Designing a minibinder against a bacterial cold-shock protein

The binder covers a face of a bacterial cold-shock DNA-binding protein where beta strands display aromatic side chains among charged ones, with lysine-bearing loops at the edges.

The target sequence is: MMQGKVKWFNNDKGYGFIEYDKLSDIFVHYSAIIKDGYKTLNEGAIVDFKLIETSKGLQAIDVVEQEMTTIK

The starting binder, a helical protein of 75 residues, is: MSEEEVIREIEEQLFELMDLLDEYEAAKKKGKKSAKKIRRKIIRKANRMFRLLERNGVKKEYLIRNIRSILNEVR

Modelled complex:
Amino acid sequence: MMQGKVKWFNNDKGYGFIEYDKLSDIFVHYSAIIKDGYKTLNEGAIVDFKLIETSKGLQAIDVVEQEMTTIK
Amino acid sequence: MSEEEVIREIEEQLFELMDLLDEYEAAKKKGKKSAKKIRRKIIRKANRMFRLLERNGVKKEYLIRNIRSILNEVR
């Protein structure tokens, strides 16, 4: 299980990218989001996900959006 | 164009390239002629994306890797 931040998500087309580290963004399709009802991601949100290699390259699956937690 | 603008553009074009691969695979099962045309589109688009990255000095391995993965599916 990995953690990243939603870099951007296009609600109309249902895809976006998760920033995993400063060197890599990971593609995410809405069908990979684990969420009741509306399957979108909020830009800037922290997500937990699994990385999978596909014929189309690396993708995020089992994407769960977490609320950003203030850490002191 | 800034580096971030180029990256965003390529990330958006990657989705289009993924759609083309789906279209290619479907056409390959149905008709030989249309699959060949779609294959050429994929190759041409991927090469344009590589050139855009090169011209702007953008060196992001994940972008190159994802584009190359799709190219390998049609070569």

The binder's first helix lies across the target's Trp8, Tyr15, Phe17 and Phe27, with salt bridges to Lys7 at one end and Lys56 at the other. Its third helix meets the target around Leu23 and Gly57. All structures and effects on binding here are computed, not measured. Each mutant is made from the best design so far and compared with it.

1. What does E11N/E12Y/L14F do to the first helix? The mutant is predicted to bind far worse. In the starting binder, Glu11 pairs with target Lys7, Glu12 rests on target Trp8, and Leu14 grazes target Phe17. The mutant cannot be placed reliably, so its contacts are unknown and no single mutation can be blamed.

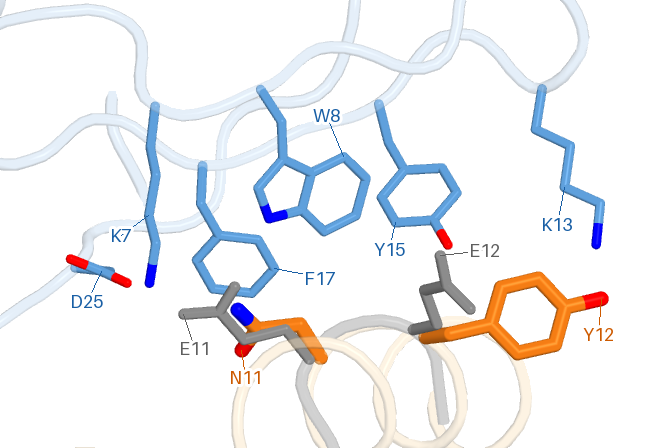
E11N/E12Y is laid onto the earlier pose near target Lys7, Trp8 and Phe17, with old side chains gray, new ones orange and target residues blue. Here and below, any dashes link polar atoms that lie close in one sampled model; a bond that most other predictions lack is treated as absent in the text.

2. How does R8I fare beside an aromatic ring? It scores far below the start. Binder Arg8 lies against target Trp8, which isoleucine hardly reaches, although binder Leu21 gains contact with target Lys56. Arginine's length and flat, charged tip probably suit the ring better than a short, branched chain.

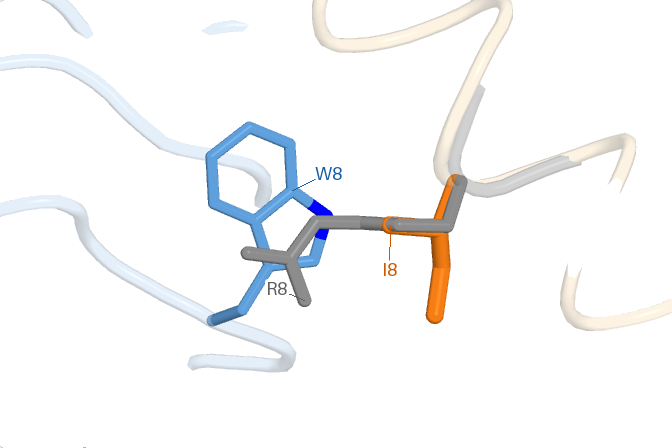
R8I is shown beside target Trp8.

3. What happens with L14F alone? It is predicted to bind better, and becomes the best design so far. Where leucine only brushed target Phe17, binder Phe14 settles against target Phe27, plausibly filling out the aromatic interface. Binder Glu11 and Leu21 gain packing on target Trp8 and Lys56 respectively, while binder Tyr62 lets go of target Leu23 and Asp25.

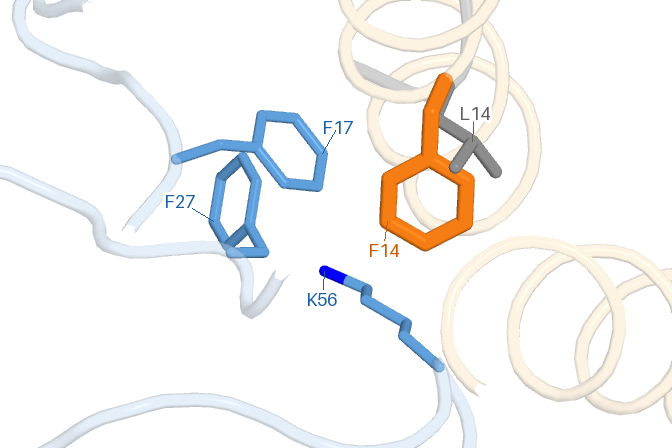
L14F is shown with target Phe17, Phe27 and Lys56.

4. With Phe14 in place, what comes of F15N/E25M/N66H? The combination is predicted to be very damaging, and yields no dependable pose. It replaces binder Phe15, which lay on target Tyr15 and Phe27, and binder Asn66, which hydrogen-bonded to the backbone of target Leu58. Either seems a likelier cause than binder Glu25, which had no steady contact.

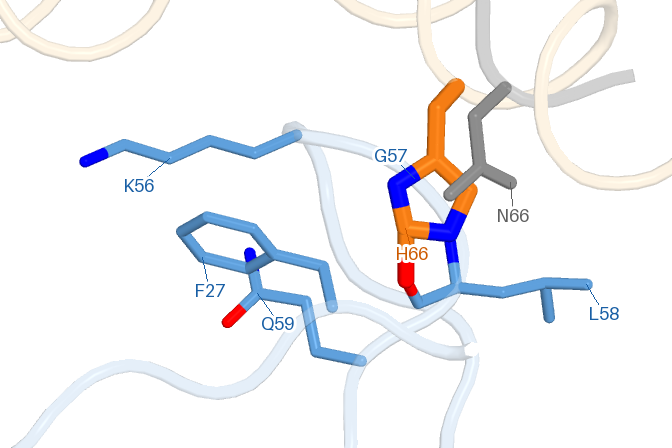
N66H is shown near target Lys56, Gly57 and Leu58.

5. What if D22W puts a large ring in place of a small acid? Predicted binding is far worse. Binder Asp22 formed a salt bridge with target Lys56, which tryptophan cannot do. That loss is a reasonable explanation, though the new placement is too uncertain to inspect.

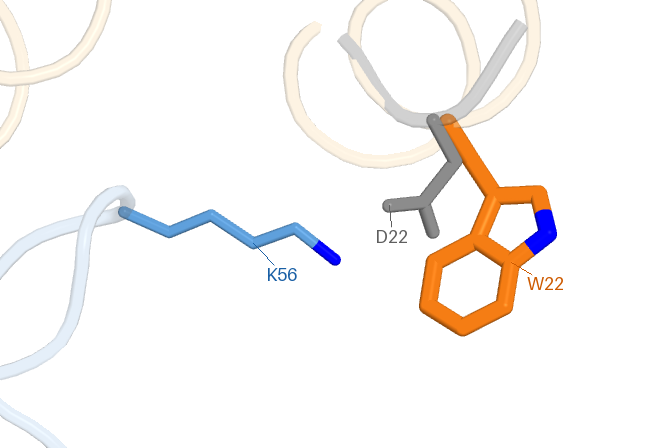
D22W is laid onto the earlier pose beside target Lys56.

6. Each mutation in R8K/E12D/L63F keeps its charge or hydrophobic character, so how does the set compare? It scores far below the best design so far. Binder Lys8 and Asp12 lose the hold their predecessors had on target Trp8, while binder Phe63 keeps target Phe17 and adds Asp25. Uncovering the tryptophan may outweigh that gain, but the effects are not separated.

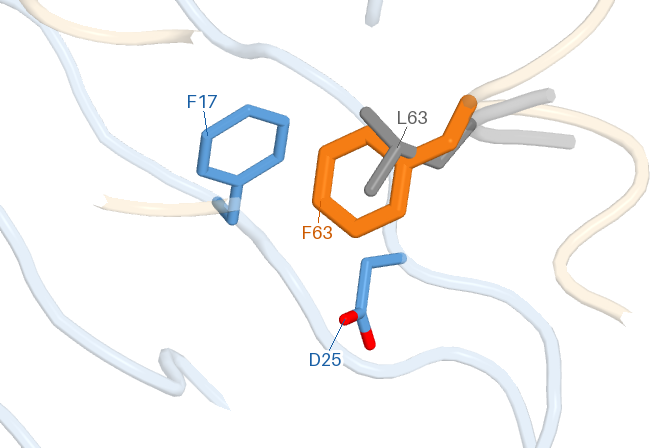
L63F is shown with target Phe17 and Asp25.

7. What does K59E/E61R/Y62Q do where the binder's loop enters its third helix? It is predicted to be advantageous, and all three mutations are carried forward. Binder positions 59 and 61 meet target Leu23 as before. Binder Gln62 keeps tyrosine's contacts with target Ser24 and Leu58, gives up Ile26, and adds a backbone-to-backbone hydrogen bond with Leu23. Binder Arg65 loses target Glu53 and Leu58. Closer backbone pairing may explain the gain, which cannot be assigned to one mutation.

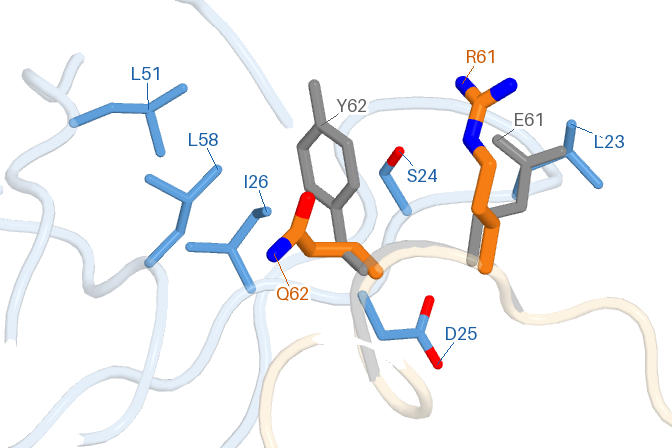
E61R/Y62Q is shown near target Leu23, Ser24, Ile26 and Leu58.

8. How much does the charge removed by E11Q matter? This mutant is predicted to bind far worse. Binder Glu11 bridged to target Lys7, hydrogen-bonded to Trp8 and touched Phe17 and Asp25. Glutamine holds none of these steadily, and the binder shifts, also breaking its Glu4 bridge to target Lys7. Attraction to the lysine apparently outweighs any repulsion from target Asp25.

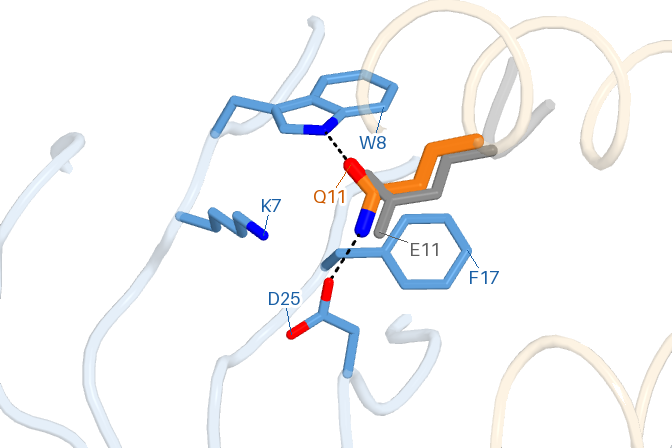
E11Q is shown with target Lys7, Trp8, Phe17 and Asp25.

9. Does D22W behave differently in the updated binder? Again it is predicted to be very damaging. This time the tryptophan can be placed, and it only skims target Lys56, where aspartate made a salt bridge. New packing elsewhere, including binder Phe14 on target Phe17, does not appear to compensate.

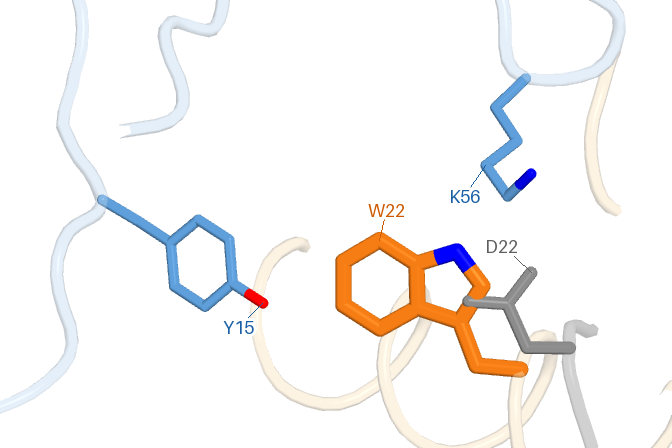
D22W is shown with target Tyr15 and Lys56.

10. Where does E4T/R8M/F14A land? It scores far below the best design so far. The binder's Glu4, Arg8 and Phe14 engaged the target's Lys7, Trp8 and Phe27 respectively, and none of their replacements keeps a stable contact. Binder Phe15 now reaches target Trp8, but binder Glu12 leaves it. Any of these losses could contribute.

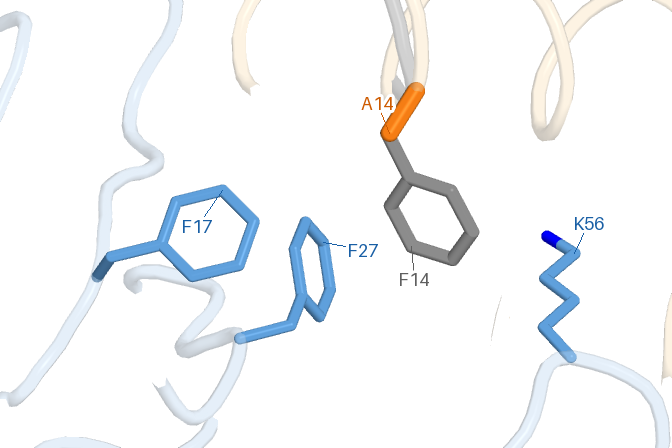
F14A is shown with target Phe17, Phe27 and Lys56.

11. What about the hydrophobic side chains of E11F/Q62M/I70V? Together they are predicted to bind far worse, with no trustworthy pose. Binder Gln62 lay against target Ser24 and Leu58, and binder Ile70 against target Lys56. Given E11Q, losing the bridge to target Lys7 might alone be enough.

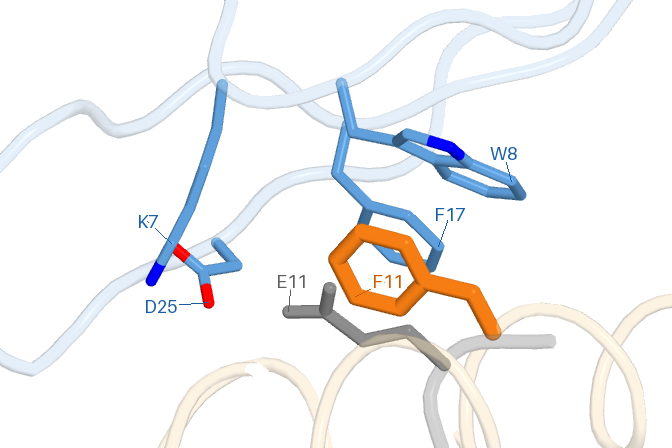
E11F is shown with target Lys7, Trp8, Phe17 and Asp25.

12. What does the extra bulk of L21F bring? It is predicted to be tolerated, scoring about level with the best design so far, and is not kept. Binder Leu21 touches target Lys56, and phenylalanine reaches Ser55 as well. There seems to be room here, but little reward for filling it.

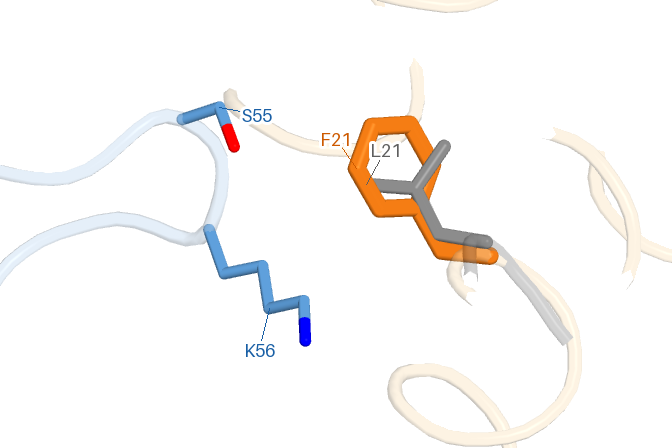
L21F is shown beside target Ser55 and Lys56.

13. How does histidine compare with glutamate in E11H? The mutation is predicted to be severely damaging, and leaves the binder's position unresolved. Histidine can form hydrogen bonds, but lacks the negative charge that binder Glu11 offers target Lys7, which again looks important.

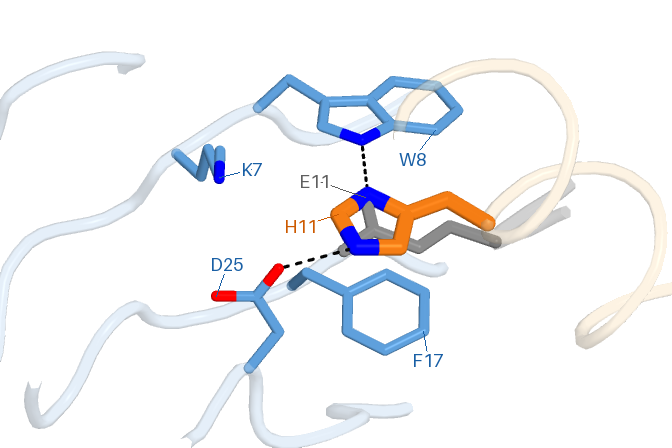
E11H is shown with target Lys7, Trp8, Phe17 and Asp25.

14. What follows from S69N, a polar exchange in the third helix? The mutant is predicted to bind worse. Binder Ser69 sits against target Lys56, whereas asparagine meets Gly57, and binder Gln62 picks up target Ile26. These contacts do not clearly explain the decline.

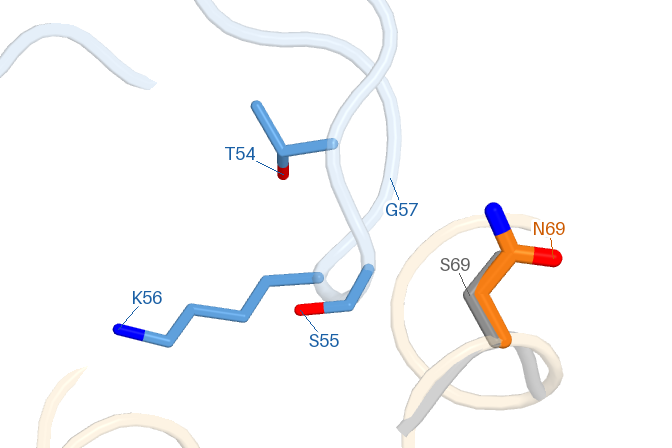
S69N is shown along the target loop from Thr54 to Gly57.

15. How does the first helix respond to E11S/F15I/D22E? The result scores far below the best design so far and has no reliable placement. The original side chains engaged the target's Lys7, its Tyr15 and Phe27, and its Lys56 respectively, so both charge pairing and aromatic packing may suffer.

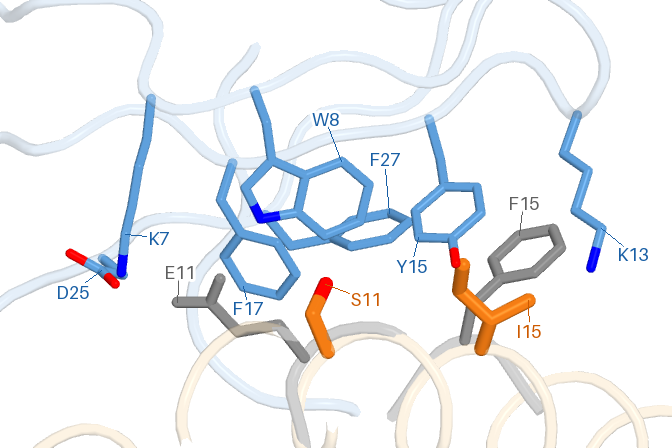
E11S/F15I is laid onto the earlier pose near target Lys7, Trp8, Tyr15 and Phe27.

16. What happens when M18W enlarges a side chain within the interface? Binding is predicted to be worse. Tryptophan retains methionine's contacts with target Phe27 and Lys56, and adds packing on His29 and a backbone hydrogen bond to Lys56. The contacts leave the drop unexplained, a reminder that touching more need not help.

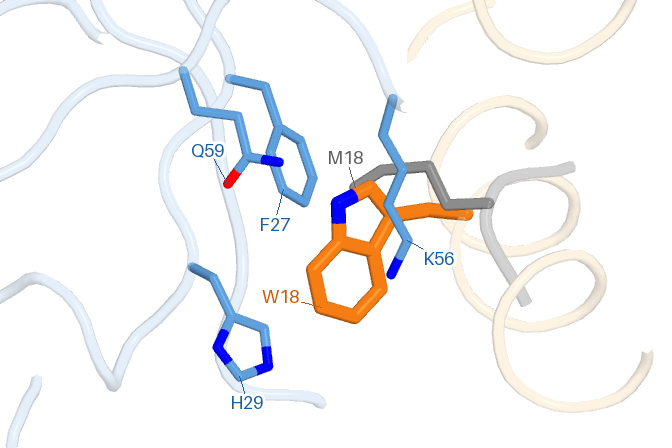
M18W is shown with target Phe27, His29 and Lys56.

17. What should we expect of D22P/L63V/I70V? It is predicted to be very damaging, and no convincing pose emerges. Proline removes the acid that paired with target Lys56 and may distort the helix. The valines shorten binder side chains that reached target Phe17 and Lys56, but their share of the effect is unknown.

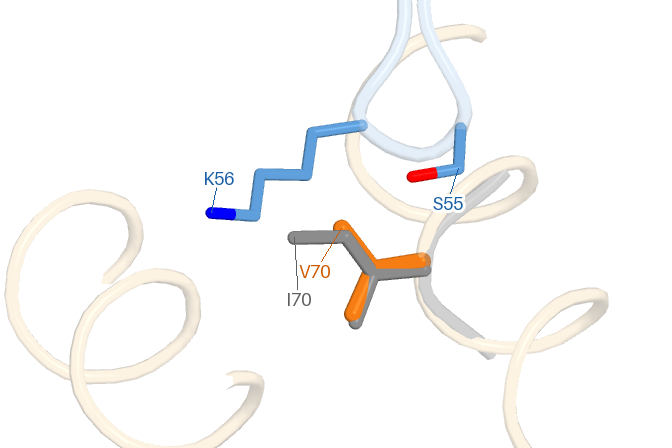
I70V is laid onto the earlier pose beside target Ser55 and Lys56.

18. How does this aromatic surface receive the rings of E11F/F14Y/D22W? The mutant is predicted to bind far worse, and its arrangement is uncertain. It gives up acids that paired with target Lys7 and Lys56, so it says little about whether tyrosine could replace binder Phe14 against target Phe27.

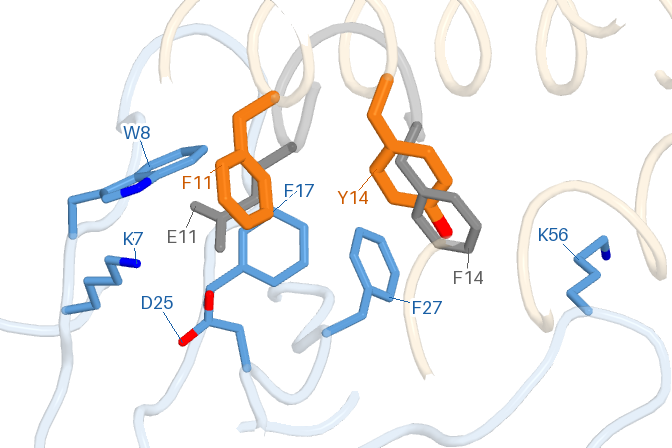
E11F/F14Y is shown near target Lys7, Trp8, Phe17 and Phe27.

19. What if D22E keeps the charge and adds one carbon? It scores far below the best design so far. Aspartate bridged to target Lys56, but glutamate finds no lasting partner. Binder Glu4 also loses target Lys7, and binder Arg61 its packing on target Leu23. Geometry seems to matter here as well as charge.

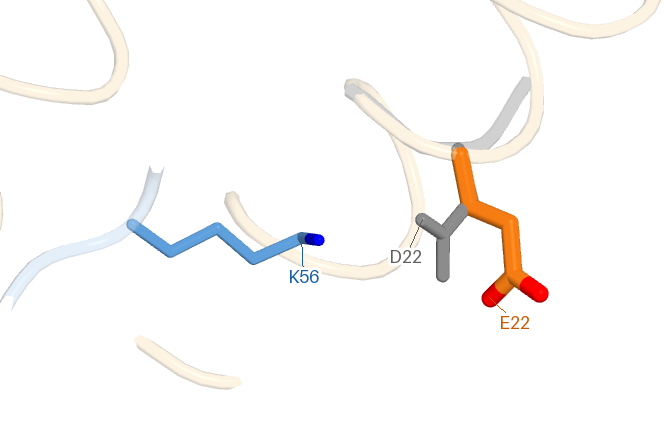
D22E is shown beside target Lys56.

The best design overall carries L14F/K59E/E61R/Y62Q and is predicted to bind far better than the start, with a confidently modelled interface.

Its sequence is: MSEEEVIREIEEQFFELMDLLDEYEAAKKKGKKSAKKIRRKIIRKANRMFRLLERNGVEKRQLIRNIRSILNEVR

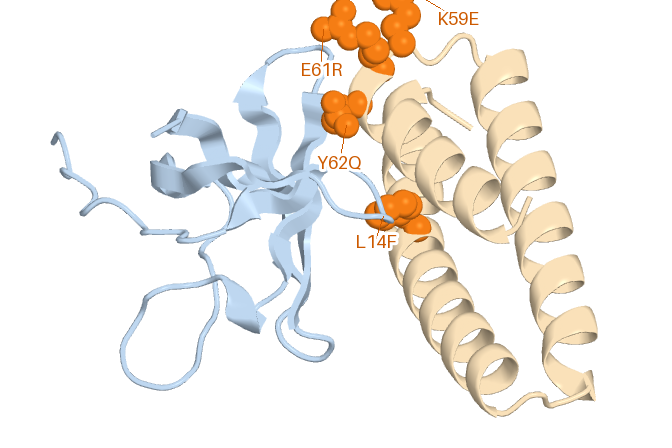
The final complex shows the target in pale blue and the binder in pale orange, with the side chains of L14F/K59E/E61R/Y62Q as orange spheres.

What, then, does this target want? The predictions favor a helix with a hydrophobic middle between two acidic anchors: binder Glu11 for target Lys7 and Trp8, and binder Asp22 for target Lys56. Between them, they favor phenylalanine over leucine at binder position 14 and methionine over tryptophan at 18, both against target Phe27. Binder Arg8 is preferred over target Trp8. The binder's Glu4, Glu12 and Phe15 also line this face, though their mutations come only in combinations.

Along the binder's loop and third helix, the favored design pairs Lys60 with target Glu19 and Asp25, and bonds the backbones of binder Arg61 and Gln62 to target Leu23. Binder Leu63 covers target Phe17, binder Asn66 bonds to the backbone of target Leu58, and serine is preferred to asparagine at binder position 69.

The predictions argue against neutralizing binder Glu11, replacing Asp22 even with glutamate, or uncovering the target's Trp8. They reward a larger ring only in some places: on the binder it helps at position 14, makes little difference at 21, and costs at 18 and 22.